The target is a thioesterase domain-containing protein from Alphaproteobacteria.

Target sequence: MDGGAENSSSSRLVETGEWAGWRTWQGMDPFEDQSGPFYFREDETGRVTCAFRAEPKHMNGGGFMHGGCMMTFADFCLFAIAWRDLAGSHAVTVSLNGEFVGPARPGDLITATGEVVRAGGALLFVRGLISTGSSPMLNFSGVIKRIRSR

Starting minibinder sequence: MSRRRDLDEDEFEEFLETMDEAKDGGFSARTLVSALLAFLSDDFGEDALESNEPFRRFVERADRLLSSDGADADELFELIVEFAEDFLQ

The predicted pose of the binder on its target:
Amino acid sequence: MDGGAENSSSSRLVETGEWAGWRTWQGMDPFEDQSGPFYFREDETGRVTCAFRAEPKHMNGGGFMHGGCMMTFADFCLFAIAWRDLAGSHAVTVSLNGEFVGPARPGDLITATGEVVRAGGALLFVRGLISTGSSPMLNFSGVIKRIRSR
Amino acid sequence: MSRRRDLDEDEFEEFLETMDEAKDGGFSARTLVSALLAFLSDDFGEDALESNEPFRRFVERADRLLSSDGADADELFELIVEFAEDFLQ
């Protein structure tokens, strides 16, 4: 249909390394190319898990993960959790809210799980939790709006 | 007339169901307002909404609700339903 690169919500399957079997949008989003890489995968039941490994570039001046990095990852998670419902359509973030409840440090495995609470014709309501191990980091929720053609 | 199409009853009913489920799923009153505004922006320009009496009334009532401590998503959803009923007339 629309063949432009910005229409590719097609994630890329990672074939080798630590993230083999996960999907990513690396190379497709200039901001996330700088702040990521971020990954997601879908299990047999359709549940999506998002993840990345914390690096020094993600830290604030005090050596803990920057709140902005957590919010950037949360934004990624909204789209990843809803990826089946979005089915290649363009969408934008309308709302992203979160409560910061715990820190992370370099080397930590950062994960998120969540759900599409409702997928309407125009809007999708998504929520989730970012954690490291069993320690919660950010409760988040958001609204994504499908972009209608002109 | 308008560059945008009128919202039909079926679309509005689906939207209200979506909002009701979001409310029951724990989304806040402020998030519901953002969702409503985003929904309306596909079909109406800002000027058309600002001149719409049901919308102006909704905005005034929603602003008072959200300015109180502990804004209640159930109460806000009731305002949205009232708005939708008035808007569709």

All structures and binding outcomes here come from computer prediction, and none has been measured.

The first mutant gives the binder valine in place of Phe27, tyrosine in place of Phe39, lysine in place of Ser41 and tryptophan in place of Asp42. With these in place, predicted binding is far weaker than for the template, meaning the best design so far. In the template, Phe27 reaches from a loop to the target's Val117, Phe125, Val126 and Ser141. On the second helix, Phe39 touches the target's Ala122, while Ser41 makes a hydrogen bond and Asp42 a salt bridge to its Lys145. The mutant has no reliable bound structure, and the blame cannot be divided among the substitutions.

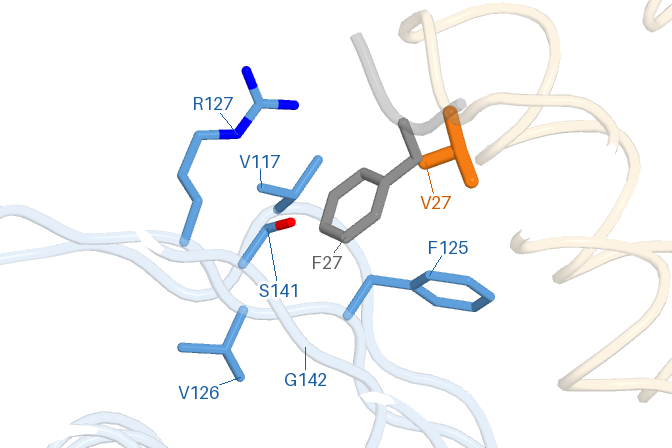
Valine in place of Phe27 near the target's Val117, Phe125 and Ser141, with the old side chain gray, the new one orange and target residues blue. Throughout, dashed lines are the polar contacts of just the one model drawn; the text counts only contacts that most of the models share.

Next come histidine in place of Glu11, asparagine in place of Glu21, tryptophan in place of Phe27 and glutamate in place of Asp43. By the model's reckoning, this mutant is a far weaker binder than the template. Glu11 normally pairs with the target's Arg148 and Glu21 leans on its Arg118, while Asp43 has no lasting contact. Losing a charge pair or enlarging the ring at 27 could each hurt, but the placement is too uncertain to say.

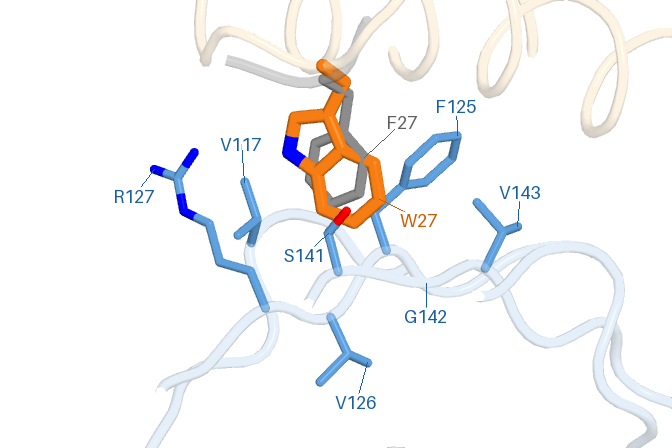
Tryptophan in place of Phe27, with the target's Val117, Phe125, Ser141 and Val143.

The mutant with only leucine in place of Phe27 is one to drop, as it is predicted to bind far worse. No convincing complex emerges. Leucine is still hydrophobic, so the target's strands around Val117 and Phe125 probably need the broad, flat ring of phenylalanine as well as its greasiness.

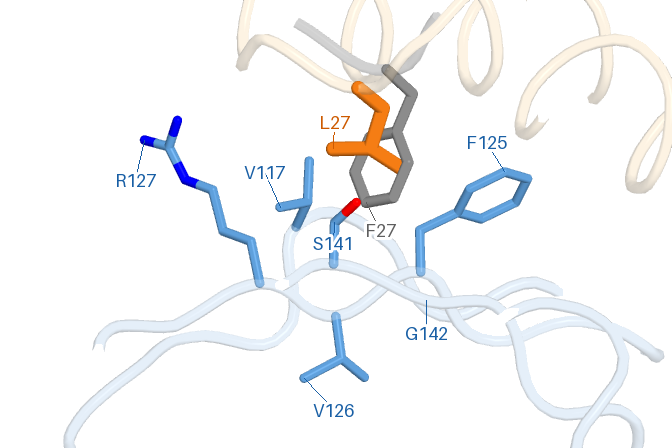
Leucine in place of Phe27, with the target's Val117, Phe125, Val126 and Ser141.

With proline in place of Glu21, the modelled association seems to deteriorate sharply. The glutamate rests on the target's Arg118, whereas the mutant cannot be placed with confidence. Proline lacks the backbone hydrogen that a helix relies on, so it may distort the binder's first helix right where it meets the target.

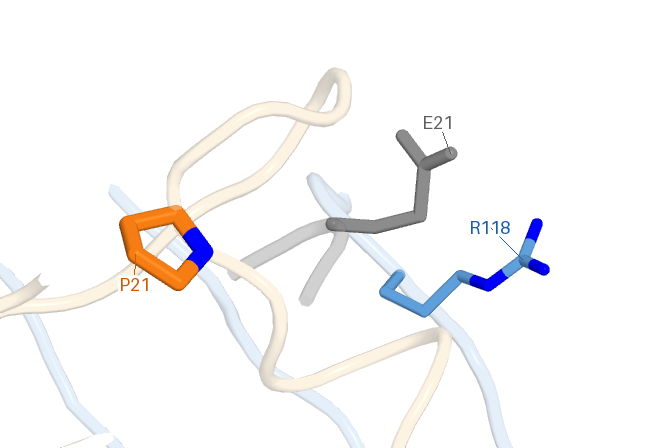
Proline in place of Glu21, overlaid on the template's pose beside the target's Arg118.

As long as it carries lysine in place of Ala22, the binder is expected to underperform the template badly. Alanine's small methyl group sits against the target's Phe125. A long, charged side chain probably suits neither the space nor the aromatic surface, and the model finds no dependable way to dock it.

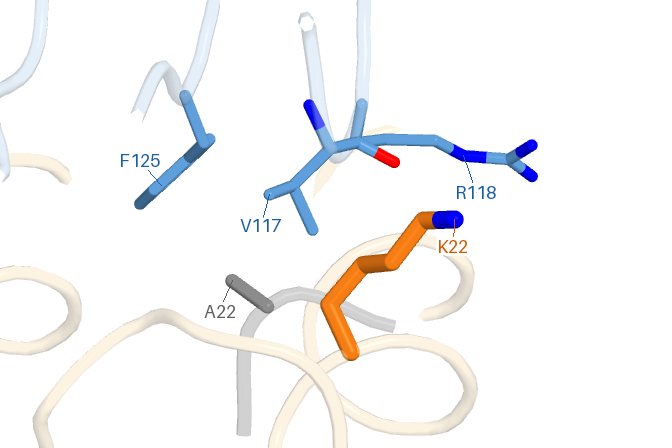
Lysine in place of Ala22, overlaid on the template's pose near the target's Val117, Arg118 and Phe125.

Aspartate in place of Gly26 seems to hurt predicted binding a great deal. This loop glycine only grazes the target's Arg127, and aspartate gains a salt bridge to it, so the contacts don't explain the loss. Perhaps the loop needs a backbone shape that comes easily only to glycine in order to position Phe27 next door.

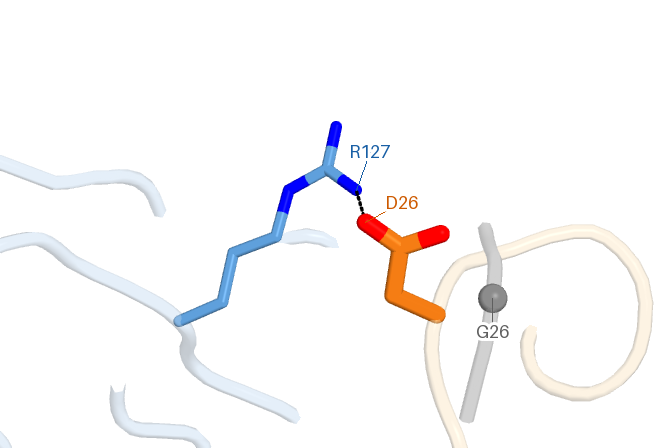
Aspartate in place of Gly26, with the target's Arg127.

With histidine in place of Phe27, computed binding is far weaker than for the template, and no trustworthy pose remains. Histidine offers a flat ring to the target's Val117 and Phe125, but a smaller, more polar one. Together with the leucine result, this suggests that the site wants size, flatness and hydrophobicity all at once.

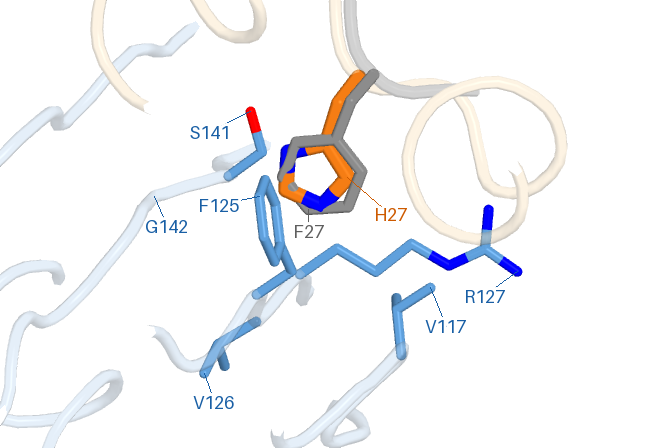
Histidine in place of Phe27, with the target's Val117, Phe125, Val126 and Ser141.

By the model's reckoning, proline in place of Ala38 makes a much weaker binder. The alanine nestles against the target's Val94 from within the second helix. The mutant's position on the target is unresolved, but a kink here could plausibly displace the binder's nearby Phe39, Ser41 and Asp42 as well.

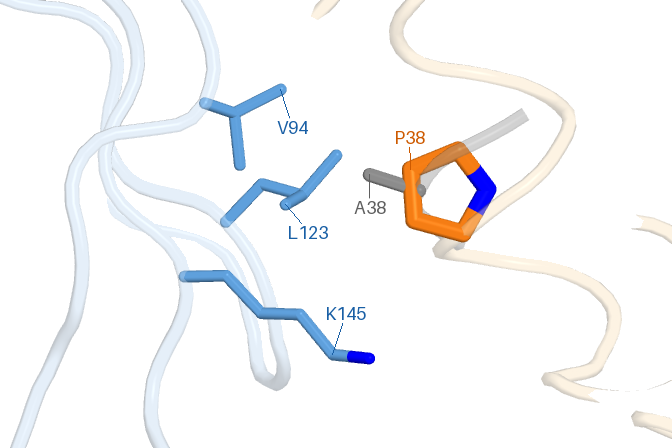
Proline in place of Ala38, with the target's Val94, Leu123 and Lys145.

The mutant with leucine in place of Ala22 is set aside, with far worse predicted binding. A larger hydrophobic group might seem a natural partner for the target's Phe125, yet no credible complex results. Since lysine fares just as poorly, the likely problem is a lack of room.

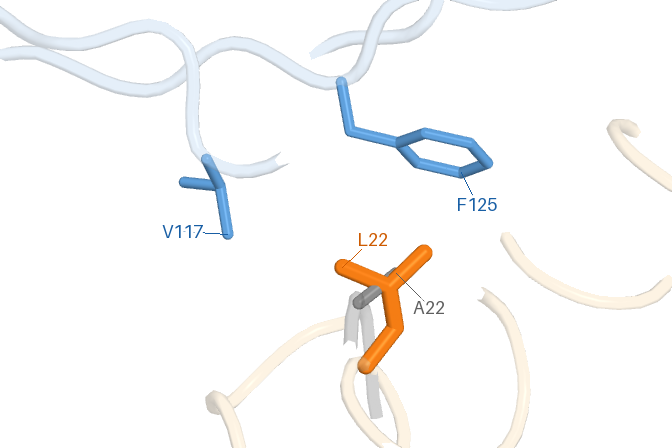
Leucine in place of Ala22, with the target's Val117 and Phe125.

With aspartate in place of Glu14, the association seems to improve in the model, and this mutant becomes the template. On the first helix, glutamate lies against the target's Gly120 and hydrogen-bonds to the backbone of its Gly121. Aspartate gives up the former contact and keeps the bond. Being one carbon shorter, it may hold this target loop with less flexibility to lose on binding.

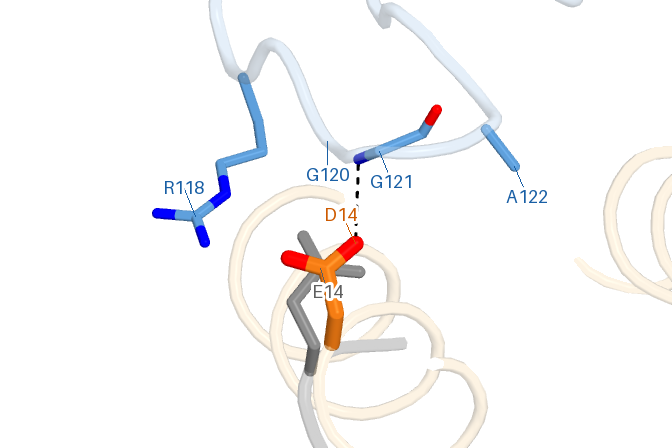
Aspartate in place of Glu14, with the target's Arg118, Gly120, Gly121 and Ala122.

As long as it has alanine in place of Asp43, the binder is predicted to fall far short of the template. In the current template, this aspartate on the second helix forms a salt bridge with the target's Arg148. Alanine hardly reaches that arginine, and the binder's Ser41 also loses its hydrogen bond to the target's Lys145. The charge pair may help hold this end of the helix down.

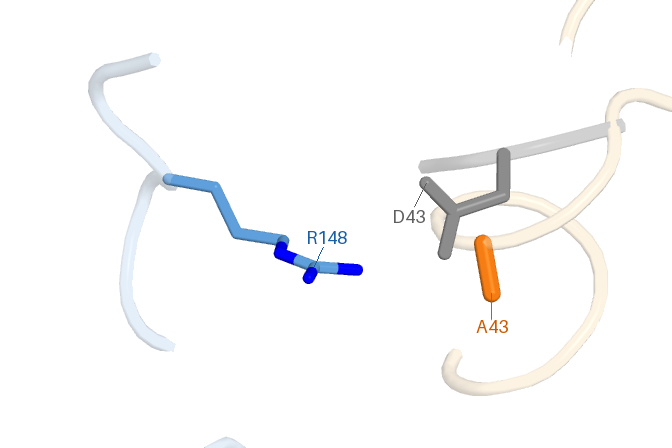
Alanine in place of Asp43, with the target's Arg148.

Valine in place of Glu21 seems to help predicted binding, and it joins Asp14 in the template. The glutamate both lies along the target's Arg118 and forms a salt bridge with it, while valine keeps only the packing. Arginine has a hydrocarbon stem below its charged tip, and covering that stem with a compact nonpolar group may be worth more than an exposed charge pair.

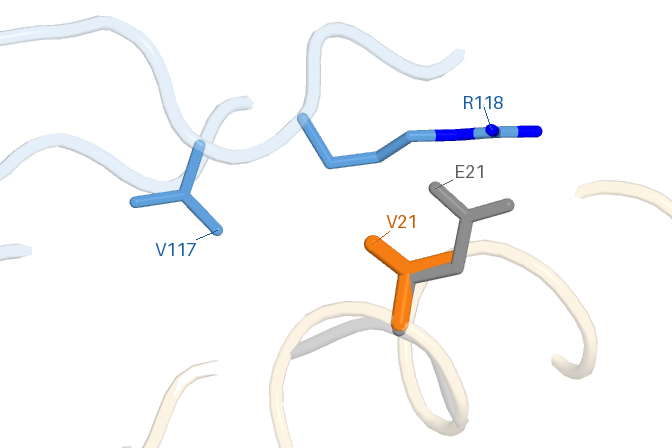
Valine in place of Glu21, with the target's Val117 and Arg118.

With alanine in place of Gly25, computed binding is about the same as for the template, which stays unchanged. This first-helix position hydrogen-bonds to the target's Arg127 through its backbone, which alanine does equally well. The binder's Glu17 stops packing against the target's Arg118, at no evident cost.

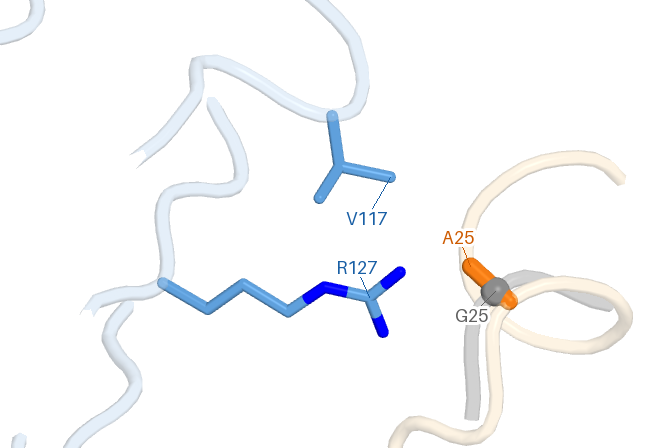
Alanine in place of Gly25, with the target's Val117 and Arg127.

Another mutant combines serine in place of Phe15, asparagine in place of Glu17, phenylalanine in place of Gly25 and methionine in place of Ser41. The model rates it a far weaker binder than the template. Serine scarcely meets the target's Leu123, which Phe15 covers, while asparagine gives up a salt bridge to its Arg118 and methionine a hydrogen bond to its Lys145. Phe25 keeps the backbone bond and adds contact with the target's Val117. Elsewhere, the binder's Leu32 takes over from Ala35 against the target's Phe125, and Ala38 loses a backbone hydrogen bond to the target's Lys145. The losses apparently outweigh the gains, though no one substitution can be singled out.

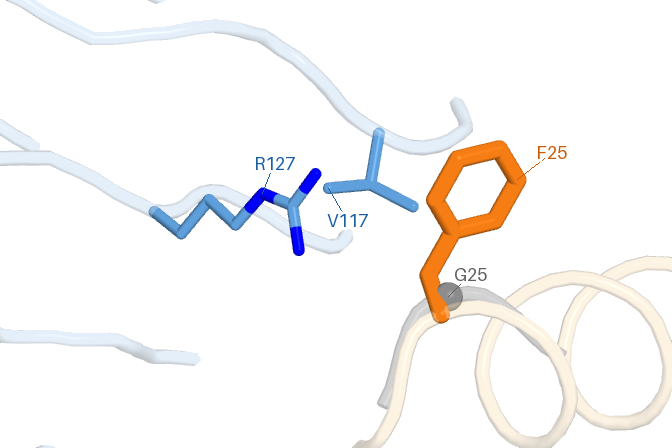
Phenylalanine in place of Gly25, with the target's Val117 and Arg127.

Alanine in place of Asp43 returns, now on the template containing Val21. It is dropped, as it is predicted to bind worse, though by less than before. The salt bridge to the target's Arg148 vanishes, as does the bond from the binder's Ala38 backbone to the target's Lys145. A loss on both templates strengthens the case for an acid here.

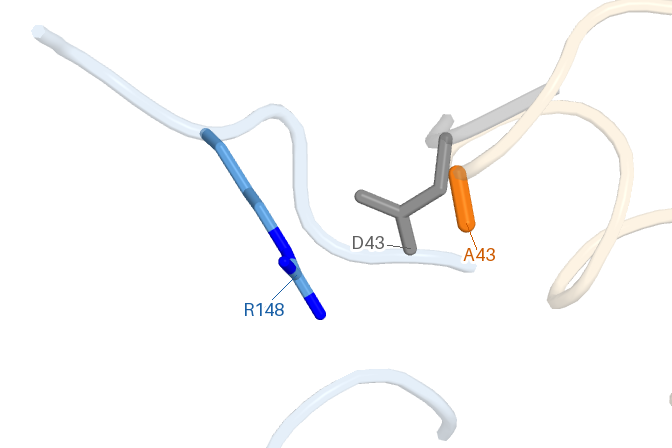
Alanine in place of Asp43 on the Val21 template, with the target's Arg148.

With isoleucine in place of Met19, the modelled association seems to hold, and the template keeps its methionine. Both side chains reach from the first helix to the target's Phe125, suggesting some freedom of hydrophobic shape here. The binder's Ala38 again loses its backbone bond to the target's Lys145, so that bond alone appears dispensable.

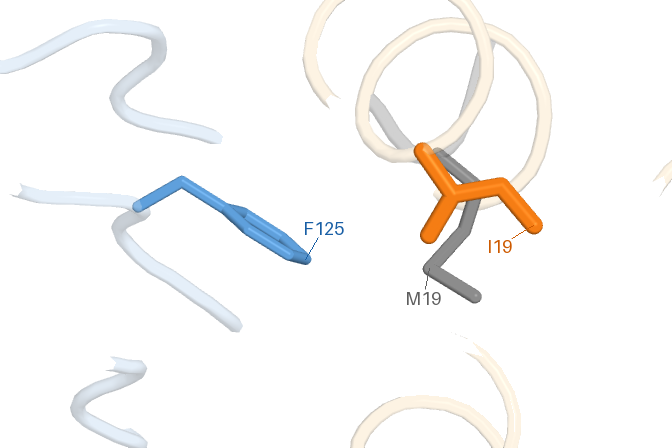
Isoleucine in place of Met19, with the target's Phe125.

The next mutant has glutamate in place of Arg3, alanine in place of Gly25, tyrosine in place of Val33 and tyrosine in place of Phe44. With these included, the binder is expected to outbind the template, and all four are carried forward. Ala25 retains the backbone bond to the target's Arg127, and the binder's Glu17 again stops packing on the target's Arg118. The other three positions make no lasting target contact before or after, and Ala25 alone was neutral, so the contacts leave the gain unexplained. A steadier fold or a more negative charge facing an arginine-rich surface might contribute.

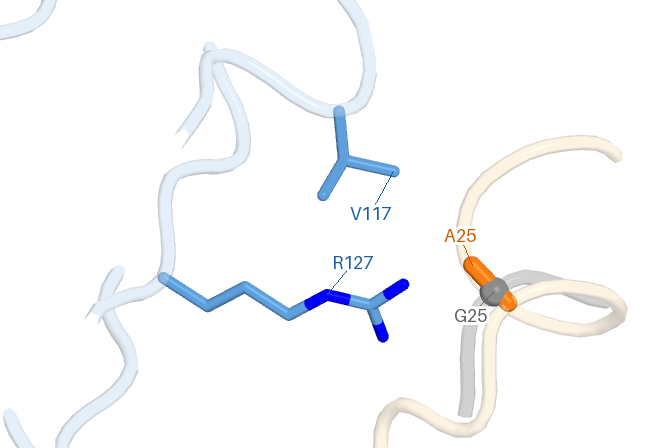
Alanine in place of Gly25 within the combined mutant, with the target's Val117 and Arg127.

Threonine in place of Ser34 seems neutral for predicted binding and is not adopted. Both residues merely brush the target's Val94 from the second helix, so the extra methyl group appears to find little to do.

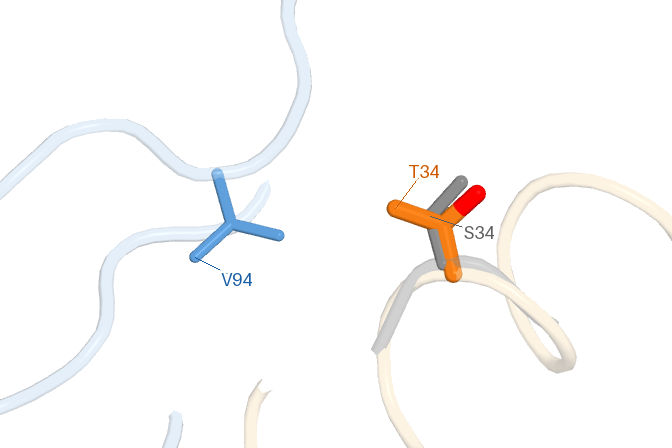
Threonine in place of Ser34, with the target's Val94.

With glutamate in place of Arg5, asparagine in place of Thr18, aspartate in place of Val21 and isoleucine in place of Phe39, computed binding is far weaker than for the template. Much of it looks attractive on paper. Glu5 removes a positive charge near the target's Arg148 and Arg150. Asn18 keeps threonine's contacts with the target's Arg118 and Phe125 and adds a hydrogen bond to its Leu123 backbone. Asp21 forms a salt bridge with the target's Arg118, and Ile39 touches its Leu123 and Lys145 as well as Ala122. However, the binder's Ser41 loses its bond to that lysine. The contacts hardly account for so large a drop, although extra polar groups near a hydrophobic patch may be costly to strip of water.

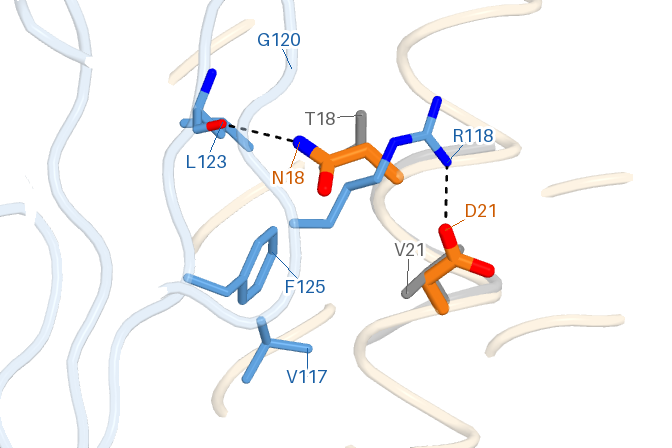
Asparagine in place of Thr18 and aspartate in place of Val21, with the target's Arg118, Leu123 and Phe125.

The best design overall carries Glu3, Asp14, Val21, Ala25, Tyr33 and Tyr44. It is predicted to bind far better than the starting design, with a confidently modelled interface.

Final sequence: MSERRDLDEDEFEDFLETMDVAKDAGFSARTLYSALLAFLSDDYGEDALESNEPFRRFVERADRLLSSDGADADELFELIVEFAEDFLQ

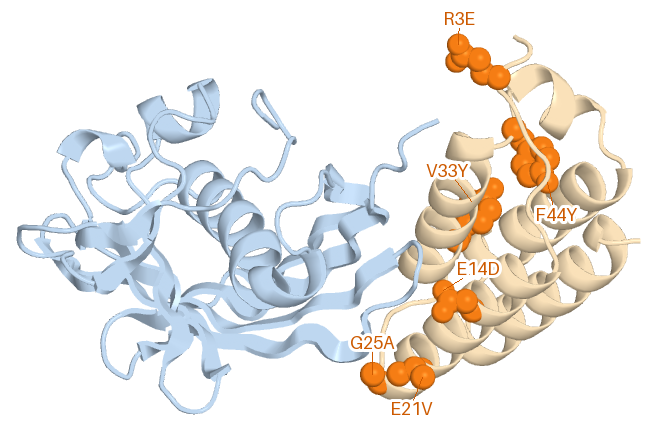
The whole final complex, with the target pale blue, the binder pale orange and side chains that differ from the start as orange spheres.

The predictions favor a close hydrophobic fit over the target's strands around Phe125. The binder does best with phenylalanine at 27, small alanine at 22, and either methionine or isoleucine at 19. Its Phe15, Thr18, Ala38 and Phe39 extend that surface, although only Ala38 among them was changed on its own.

Around this patch, the predictions favor aspartate at binder position 14 for the target's Gly121 backbone, valine at 21 against its Arg118, and glycine or alanine at 25 for a backbone bond to its Arg127. The target's Lys145, Arg148 and Arg150 are met by the binder's acidic Glu11, Asp42 and Asp43, with the clearest evidence for Asp43. Hydrogen bonds from the binder's Thr31 and Ser41 to the target's Asn97 and Lys145 complete the interface.

The models argue against proline within the binder's contact helices, bulk at 22, replacing Phe27, putting aspartate in place of Gly26 and removing the acid at 43. They also caution against judging a substitution by its new salt bridges, since on this target a design can gain one and be predicted to bind worse, or give one up and improve.